The target is a beta-hydroxyacyl-ACP dehydratase from an unclassified member of the Spirochaetota.

Target sequence: MNELWHFLKNLTETDAHGISAETRLETGSLWFDGHFPGSPILPGIAQIAIVSDVLKEHAKRNSRDIAISGISRVRFRQFVRPGDTLQVTVTPDKHDPSVYKFRVLCNGQIACNGLMATAPRTRS

Starting minibinder: SEEEFRELIEKYLSKLKKLFKKSGRKFDLEFDFDPDSDDDKRRLLRSFAFNPGQLRQFLYQLDLV

Predicted structure:
Amino acid sequence: MNELWHFLKNLTETDAHGISAETRLETGSLWFDGHFPGSPILPGIAQIAIVSDVLKEHAKRNSRDIAISGISRVRFRQFVRPGDTLQVTVTPDKHDPSVYKFRVLCNGQIACNGLMATAPRTRS
Amino acid sequence: SEEEFRELIEKYLSKLKKLFKKSGRKFDLEFDFDPDSDDDKRRLLRSFAFNPGQLRQFLYQLDLV
Repeated sequence: MNELWHFLKNLTETDAHGISAETRLETGSLWFDGHFPGSPILPGIAQIAIVSDVLKEHAKRNSRDIAISGISRVRFRQFVRPGDTLQVTVTPDKHDPSVYKFRVLCNGQIACNGLMATAPRTRS
Repeated sequence: SEEEFRELIEKYLSKLKKLFKKSGRKFDLEFDFDPDSDDDKRRLLRSFAFNPGQLRQFLYQLDLV
């Protein structure tokens, strides 16, 4: 894991066969570097990267090795700033369990949501 | 301008898709927004502003590099 970017904690399996985790975005996180001077905002790609970490950890805990094969219907609903704590929840879709619905909450309110598709990792 | 930001982001996405295609990796990235909402468009455009190191970390975490 990489403390220079973000760090996950409190990983908890949910009743819906998913996982929840949280991360506090430190002011020194490289995700804020240059984005934007005087008004730091967490990039959307950082939120997606955090979600992917949560999903991969969930798979690992269930003895699965997965790759992220797609991200769709992503919507950013509010900005995230240094010092905010994010709660990330991923839940398998009822119709296609290789697809996960994700939600990123910032102080109890949705900051980002979407779908993240998975496939088994192909070894070479 | 906002239009210039949009063009820059689309250029980066096009380059990213070419890199994934050359590597043989399939990766779809799709964003949802209200085309009638300037605020929605602004949030999406600002979400794509990142430096090269941030992009590399993102790709690394998604196993795309």

All structures and changes in binding described here come from computation, not from measurement.

Round 1. What is the verdict on S47G/Q61S in the starting minibinder?

Result: Neutral, by prediction. Binder position 47, in the second helix, keeps its backbone hydrogen bond to target G44 but, as glycine, stops touching target F76. In the third helix, serine 61 gives up the glutamine's hydrogen bonds to target A49 and D53, while its backbone bonds to target S52 as well as K56. The lost contacts seem dispensable, and the starting sequence remains the working design.

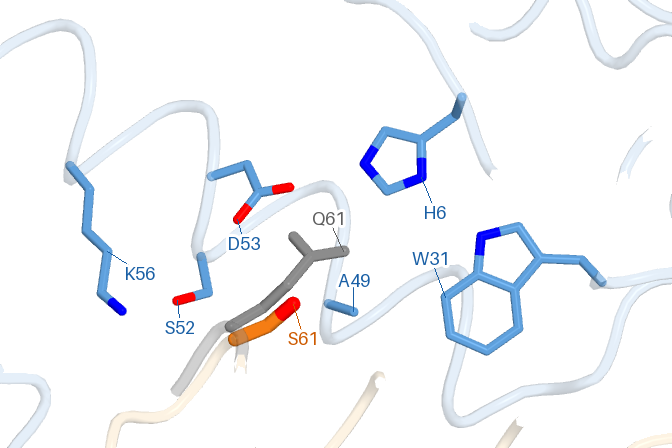
Q61S near target A49, S52, D53 and K56, with the old side chain in gray, the new one in orange and target residues in blue. Throughout, dashed lines are the polar contacts of just the one model drawn; the text follows the consensus of the predictions, so the two can differ.

Round 2. Is E30S/D32L/F58Q likely to strengthen binding?

Result: No, it is predicted to weaken it greatly, and no reliable complex emerges. In the working design, the backbones of E30 and D32 pair with the target strand around V74, while F58 in the third helix rests on target I45 and I48. A polar glutamine would suit that greasy patch poorly, though the three mutations cannot be judged separately.

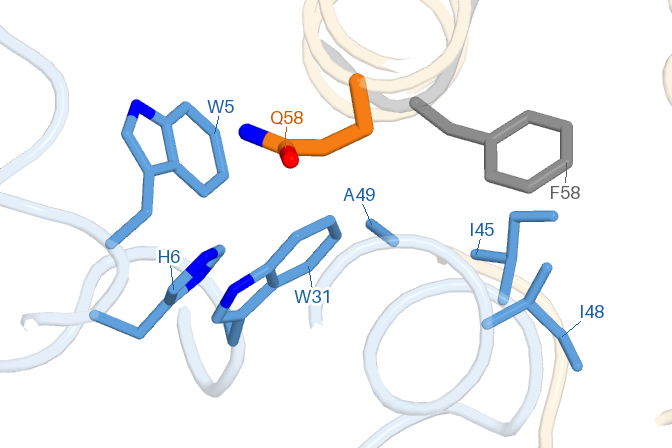
F58Q beside target I45, I48 and A49.

Round 3. Would dropping N51S/Q54R/L62P from consideration mean missing a better binder?

Result: No, predicted binding falls sharply, with no credible placement on the target. Binder N51 and Q54 normally hydrogen-bond to the backbone of a target loop, N51 at D33 and Q54 at L30, W31 and D33. Arginine may be too long to reproduce that fit, and proline could distort the third helix where binder L62 meets target S52.

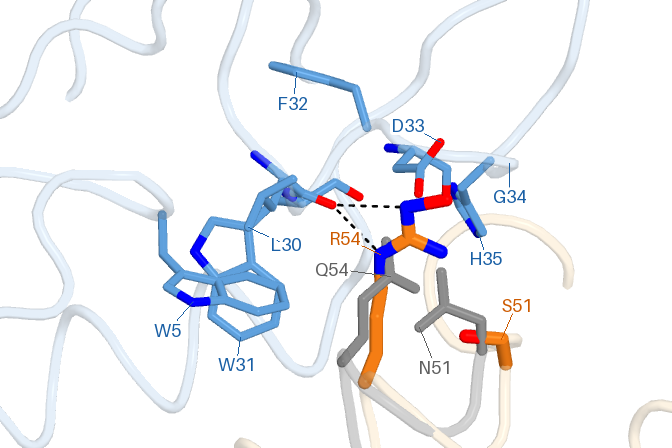
Q54R and N51S by target L30, W31 and D33.

Round 4. Does E30D/D32P help or hurt?

Result: Neither, in the prediction. Binder residue 30 keeps its backbone bond to target V74 but loses those to I71 and R73. Proline 32, which has no amide hydrogen, stops bonding to target V74 yet still touches R73. Binder L62 gains contact with target I68, which may offset the shorter strand pairing. The working design stays as it is.

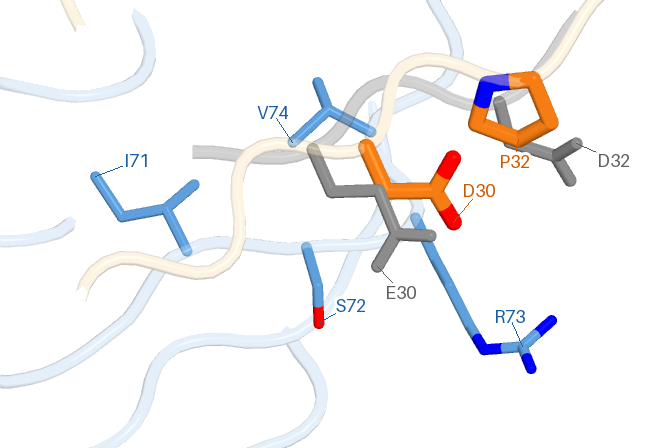
E30D and D32P along target I71 to V74.

Round 5. After E30D/L44Q/F58Y, does binding go down?

Result: Yes, it is predicted to drop steeply, leaving no trustworthy pose. E30D was tolerated in round 4, so suspicion falls on the other two. Binder L44 lies against target F76, and binder F58 against target I45 and I48; both replacements bring polar groups to hydrophobic contacts.

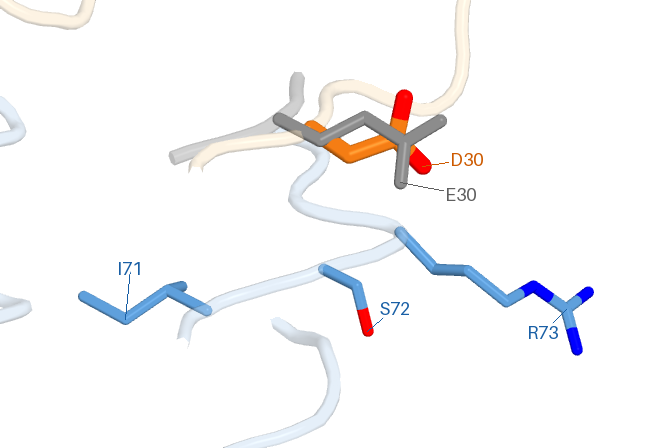
E30D next to target I71, S72 and R73.

Round 6. What is the verdict on R46I/F50W?

Result: Predicted to be neutral, so it is not adopted. Isoleucine 46, in the second helix, preserves the backbone bond to target H35 and the contacts with F36 and F79, and adds target I41. The arginine's charge therefore looks unnecessary. Tryptophan 50 sits on target I45 as phenylalanine did, while binder Q61 loses its packing against target A49.

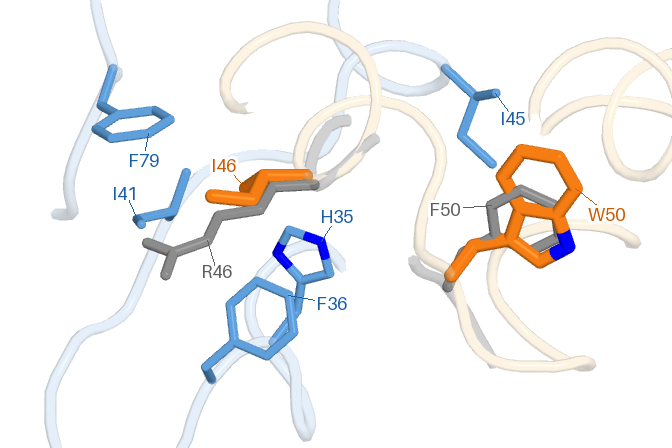
R46I and F50W among target H35, F36, I41, I45 and F79.

Round 7. Is A49G/Q57H/F58W likely to strengthen binding?

Result: No, the prediction is weaker binding. Glycine 49, in a binder loop, only grazes target H35 and F36, where alanine had a backbone bond and a packing contact. Histidine 57 retains the glutamine's contacts with target W5 and W31. The larger tryptophan 58 reaches target A49, and binder Q61 loses its hydrogen bond there. A looser loop or crowding could each explain the decline.

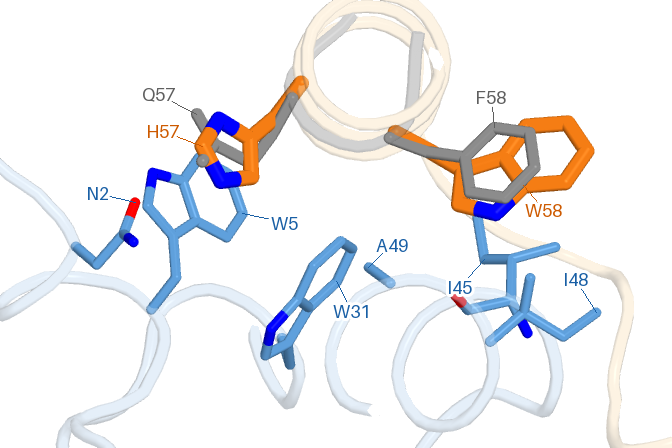
F58W and Q57H near target W5, W31, I45, I48 and A49.

Round 8. If F27V/L29K/Q61F were set aside, would a better binder be missed?

Result: No, it is expected to bind far worse, and its position on the target is uncertain. On the binder's strand, F27 covers target I68 and I71, and L29 also touches I71. Shrinking one and charging the other plausibly spoils this hydrophobic face. Phenylalanine 61 also cannot make the glutamine's side-chain hydrogen bonds, although round 1 suggests these matter little.

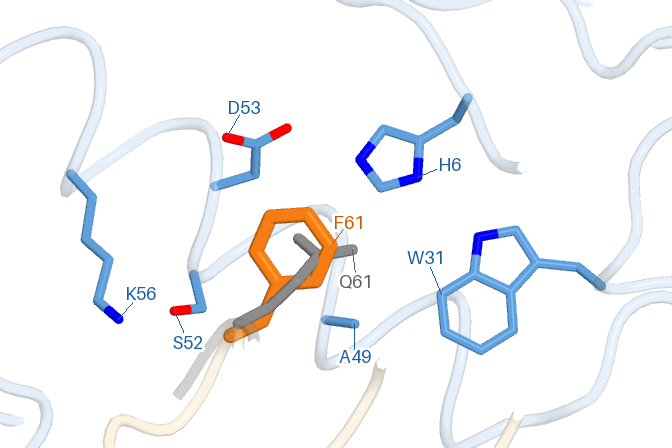
Q61F beside target A49, S52, D53 and K56.

Round 9. Does D40F/L55P help or hurt?

Result: It hurts badly in the prediction, which yields no dependable complex. Replacing binder D40 removes a salt bridge to target R75. Binder L55 only brushes target I45, but proline there could break the third helix, which carries Q54 and F58.

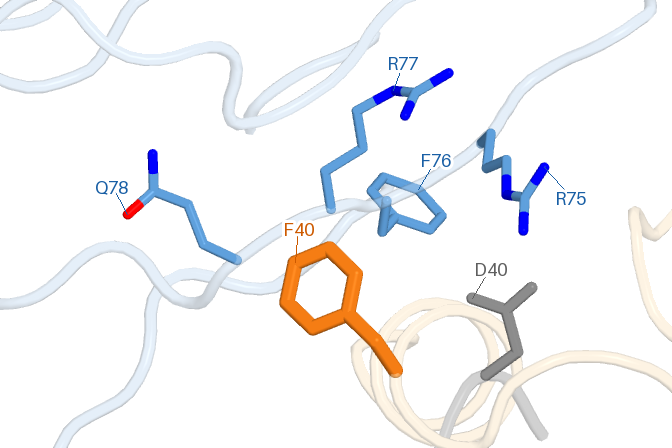
D40F near target R75, F76 and R77, with the variant overlaid on the earlier design's pose.

Round 10. Does binding decline with S47I/A49S/Q57E?

Result: No, predicted binding goes up, and this becomes the working design. Isoleucine 47 keeps the backbone bond to target G44 and touches target F79 as well as F76, a natural setting for a branched hydrophobic side chain. Serine 49 holds the backbone bond to target H35 but leaves F36. Glutamate 57 still lies on target W5 and W31, without the hydrogen bond to W5.

The binder's strand also shifts: K26 takes over from E30 in pairing with target I71, and L29 leaves that residue. Binder F20 and R25 now reach target I71 and S69, respectively. No single mutation can be credited.

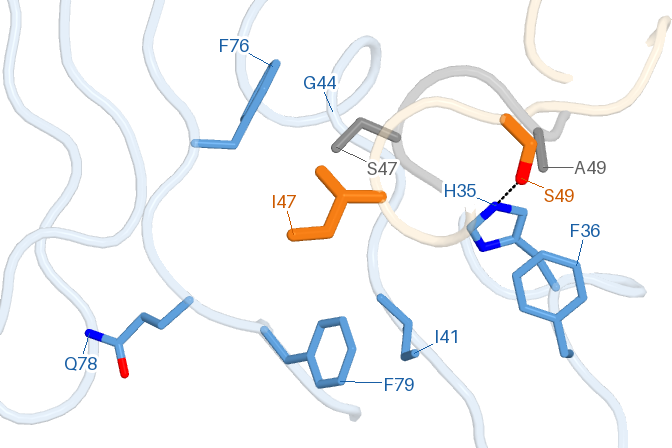
S47I and A49S near target H35, F36, G44, F76 and F79.

Round 11. What is the verdict on D28F/E30P/E57K?

Result: Detrimental, as modelled. Phenylalanine 28 preserves the contacts with target I71 and S72, and lysine 57 those with target W5 and W31. Proline 30, however, loses the backbone bond to target V74 and the contact with R75. Interrupted strand pairing is a likely cause, though the charge changes may contribute.

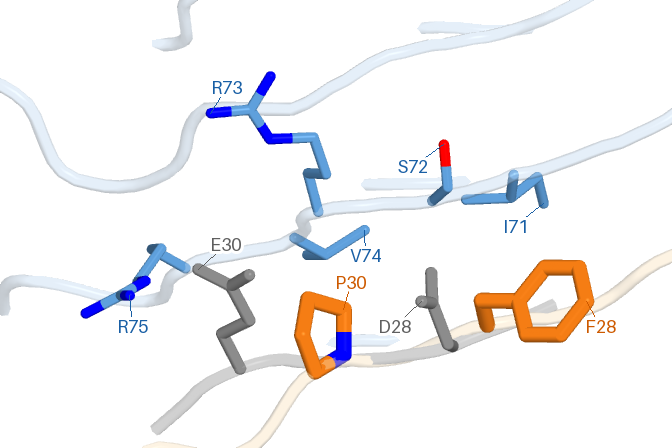
D28F and E30P along target I71 to R75.

Round 12. Is R46S/Q54L/L62K likely to strengthen binding?

Result: No, a large loss is predicted, with no convincing pose. Serine offers little to cover target F36 and I41, where binder R46 lay. Leucine cannot make binder Q54's hydrogen bonds to the target loop. Lysine brings a charge to where binder L62 now meets target S52, I68 and I71. Any of these could be costly.

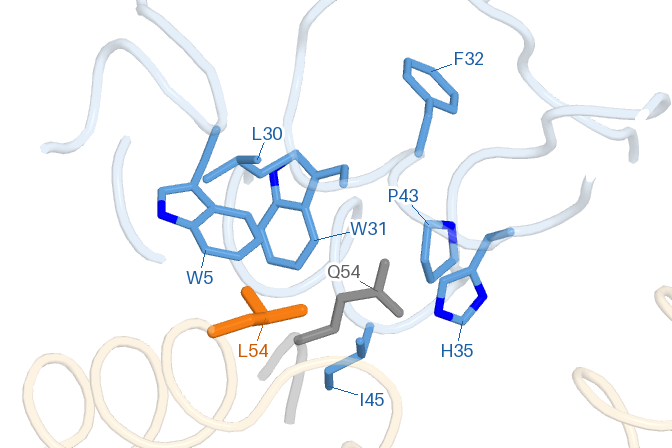
Q54L near target L30, W31 and H35.

Round 13. Would passing over L29V/N51T mean missing a better binder?

Result: Yes, it is predicted to bind better, and it becomes the working design. Valine 29 contacts target V74 and F76 just as leucine did, and its branched shape generally favors strands. Threonine 51 trades a hydrogen bond to target D33 for packing on G34. Binder L16 now reaches target I45, and binder L62 replaces Q61 against target A49. The gain may reflect a snugger overall fit, and it belongs to the pair.

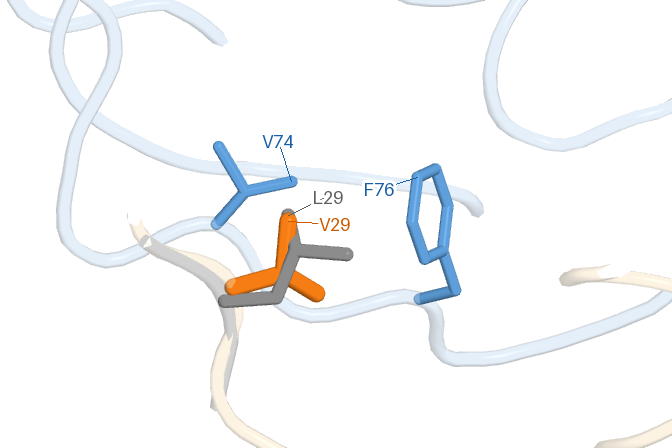
L29V facing target V74 and F76.

Round 14. Does R43Y/F50M/L55S help or hurt?

Result: It is predicted to hurt greatly, and no reliable arrangement is found. Binder R43 had touched target F79, and binder F50 target I45. Both replacements could in principle pack there, so the contacts do not explain the loss. L55 may matter for the binder's own fold, which a small polar serine could weaken.

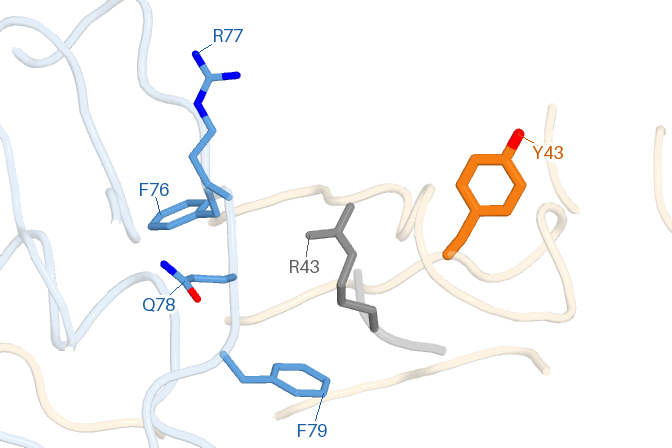
R43Y near target F76, R77 and F79, with the variant placed on the earlier design's pose.

Round 15. After Q54T/L55R/D63E, does binding go down?

Result: Yes, far down by prediction, without a credible pose. Threonine is probably too short for binder Q54's bonds to target L30, W31 and D33, and arginine 55 puts a charge in a hydrophobic position. D63E keeps the charge that pairs with target K56 and R121, so it looks the mildest of the three.

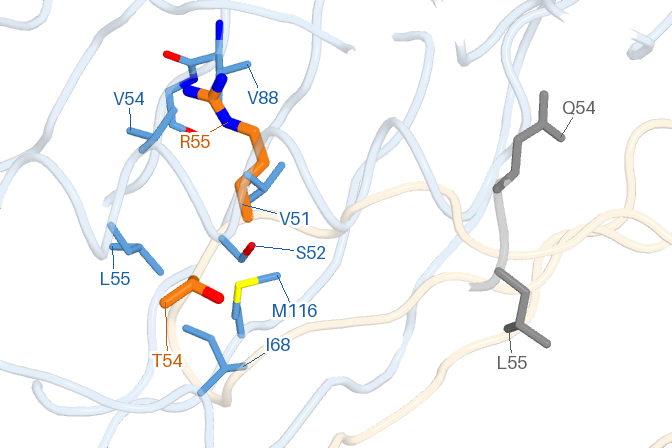
Q54T and L55R, with the variant overlaid on the earlier design's pose and target residues including V51, S52 and I68 drawn.

Round 16. What is the verdict on D28S/Q61R?

Result: Neutral in the model, so the working design is unchanged. Serine 28 maintains the backbone pairing with target I71, R73 and V74, and swaps contact with target S72 for another hydrogen bond to R73. Arginine 61 gains a salt bridge to target D53 and a hydrogen bond to H6. Such polar contacts may only repay the cost of displacing water.

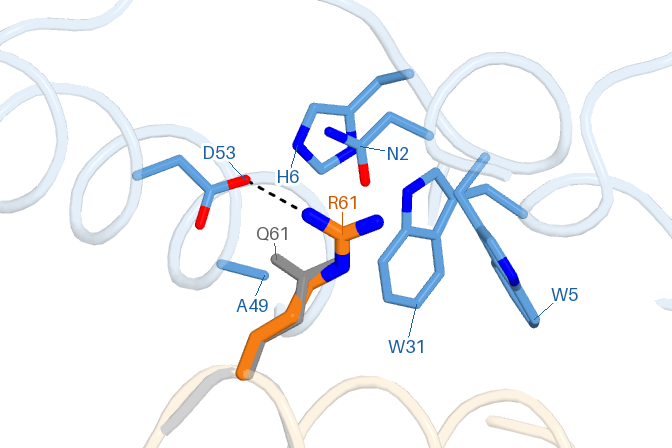
Q61R near target H6 and D53.

Round 17. Is E30D/F50S likely to strengthen binding?

Result: No, predicted binding stays about level, and the pair is not kept. Aspartate 30 retains the backbone bond to target V74 but loses the salt bridge to R75 and the contact with R73. Serine 50 still touches target I45, while binder L16 and L62 lose target I45 and A49, respectively. Neither that salt bridge nor a ring at position 50 appears essential.

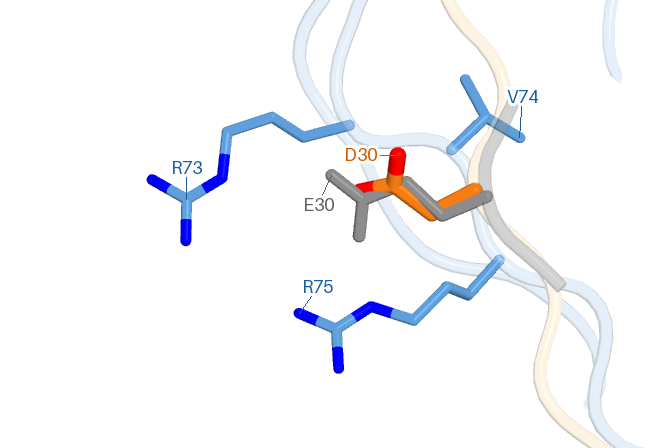
E30D beside target R73, V74 and R75.

Round 18. Would discarding Q54M/F58I mean missing a better binder?

Result: No, computed binding declines. Methionine 54 nestles against target W31, H35 and P43 but forfeits the glutamine's hydrogen bonds to the loop backbone. Isoleucine 58 still meets target I45 and I48, yet binder L16, T51 and L62 lose contacts with the target. Added packing apparently cannot make up for these losses.

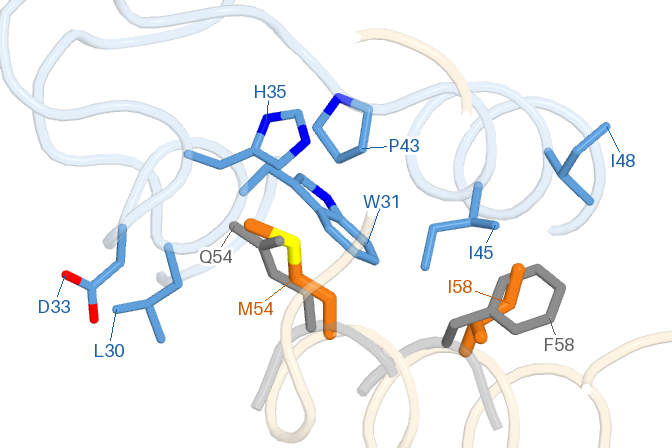
Q54M and F58I among target W31, H35, P43, I45 and I48.

Round 19. Does K26A/R46M/I47A help or hurt?

Result: It hurts severely, according to the prediction. Alanine 26 no longer pairs with target I71, and binder D28 loses its backbone bond to target V74. Methionine 46 still covers target F36, I41 and F79 but drops the backbone bond to H35. Alanine 47 keeps target F76 while losing G44 and F79. Since glycine 47 and isoleucine 46 were tolerated earlier, the damage may come from loosening the strand and second helix together.

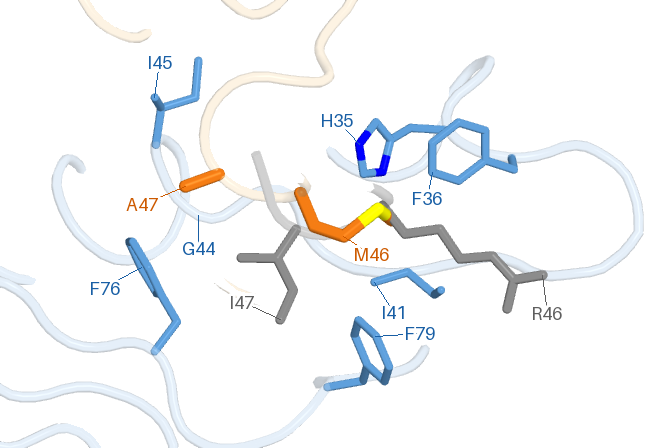
R46M and I47A near target H35, F36, G44, F76 and F79.

The best design overall is that of round 13, carrying L29V/S47I/A49S/N51T/Q57E. It is predicted to bind far better than the start, with a confidently modelled interface.

Final minibinder: SEEEFRELIEKYLSKLKKLFKKSGRKFDVEFDFDPDSDDDKRRLLRIFSFTPGQLREFLYQLDLV

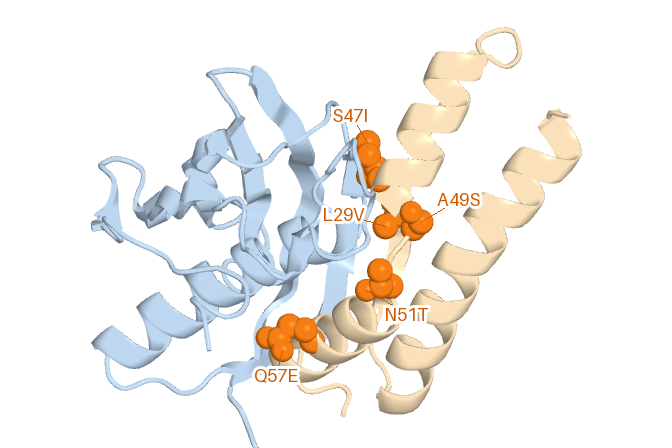
The whole final complex, with the target in pale blue, the binder in pale orange and side chains that differ from the start as orange spheres.

For this target, the predictions favor a binder strand, at positions 26 to 30, whose backbone pairs with target I71 to V74, with hydrophobic F27 and V29 facing target I48, I71, V74 and F76. In the second helix they favor a residue at 46 large enough to cover target F36 and I41, and isoleucine at 47 against target F76 and F79. The following loop does well with serine 49 and threonine 51 by target H35 and G34.

In the third helix, they favor glutamine 54 for bonding to the target's loop backbone, glutamate 57 on target W5 and W31, phenylalanine 58 on target I45 and I48, and leucine at 55 and 62. Every variant that changed 54, 55, 58 or 62 fared worse, though always with other mutations present. Binder positions 50 and 61 are more forgiving, and extra salt bridges offer no clear predicted gain. The changes to avoid are proline within the paired strand or third helix, polar or charged groups at the core hydrophobic contacts, and anything that disrupts several backbone hydrogen bonds at once.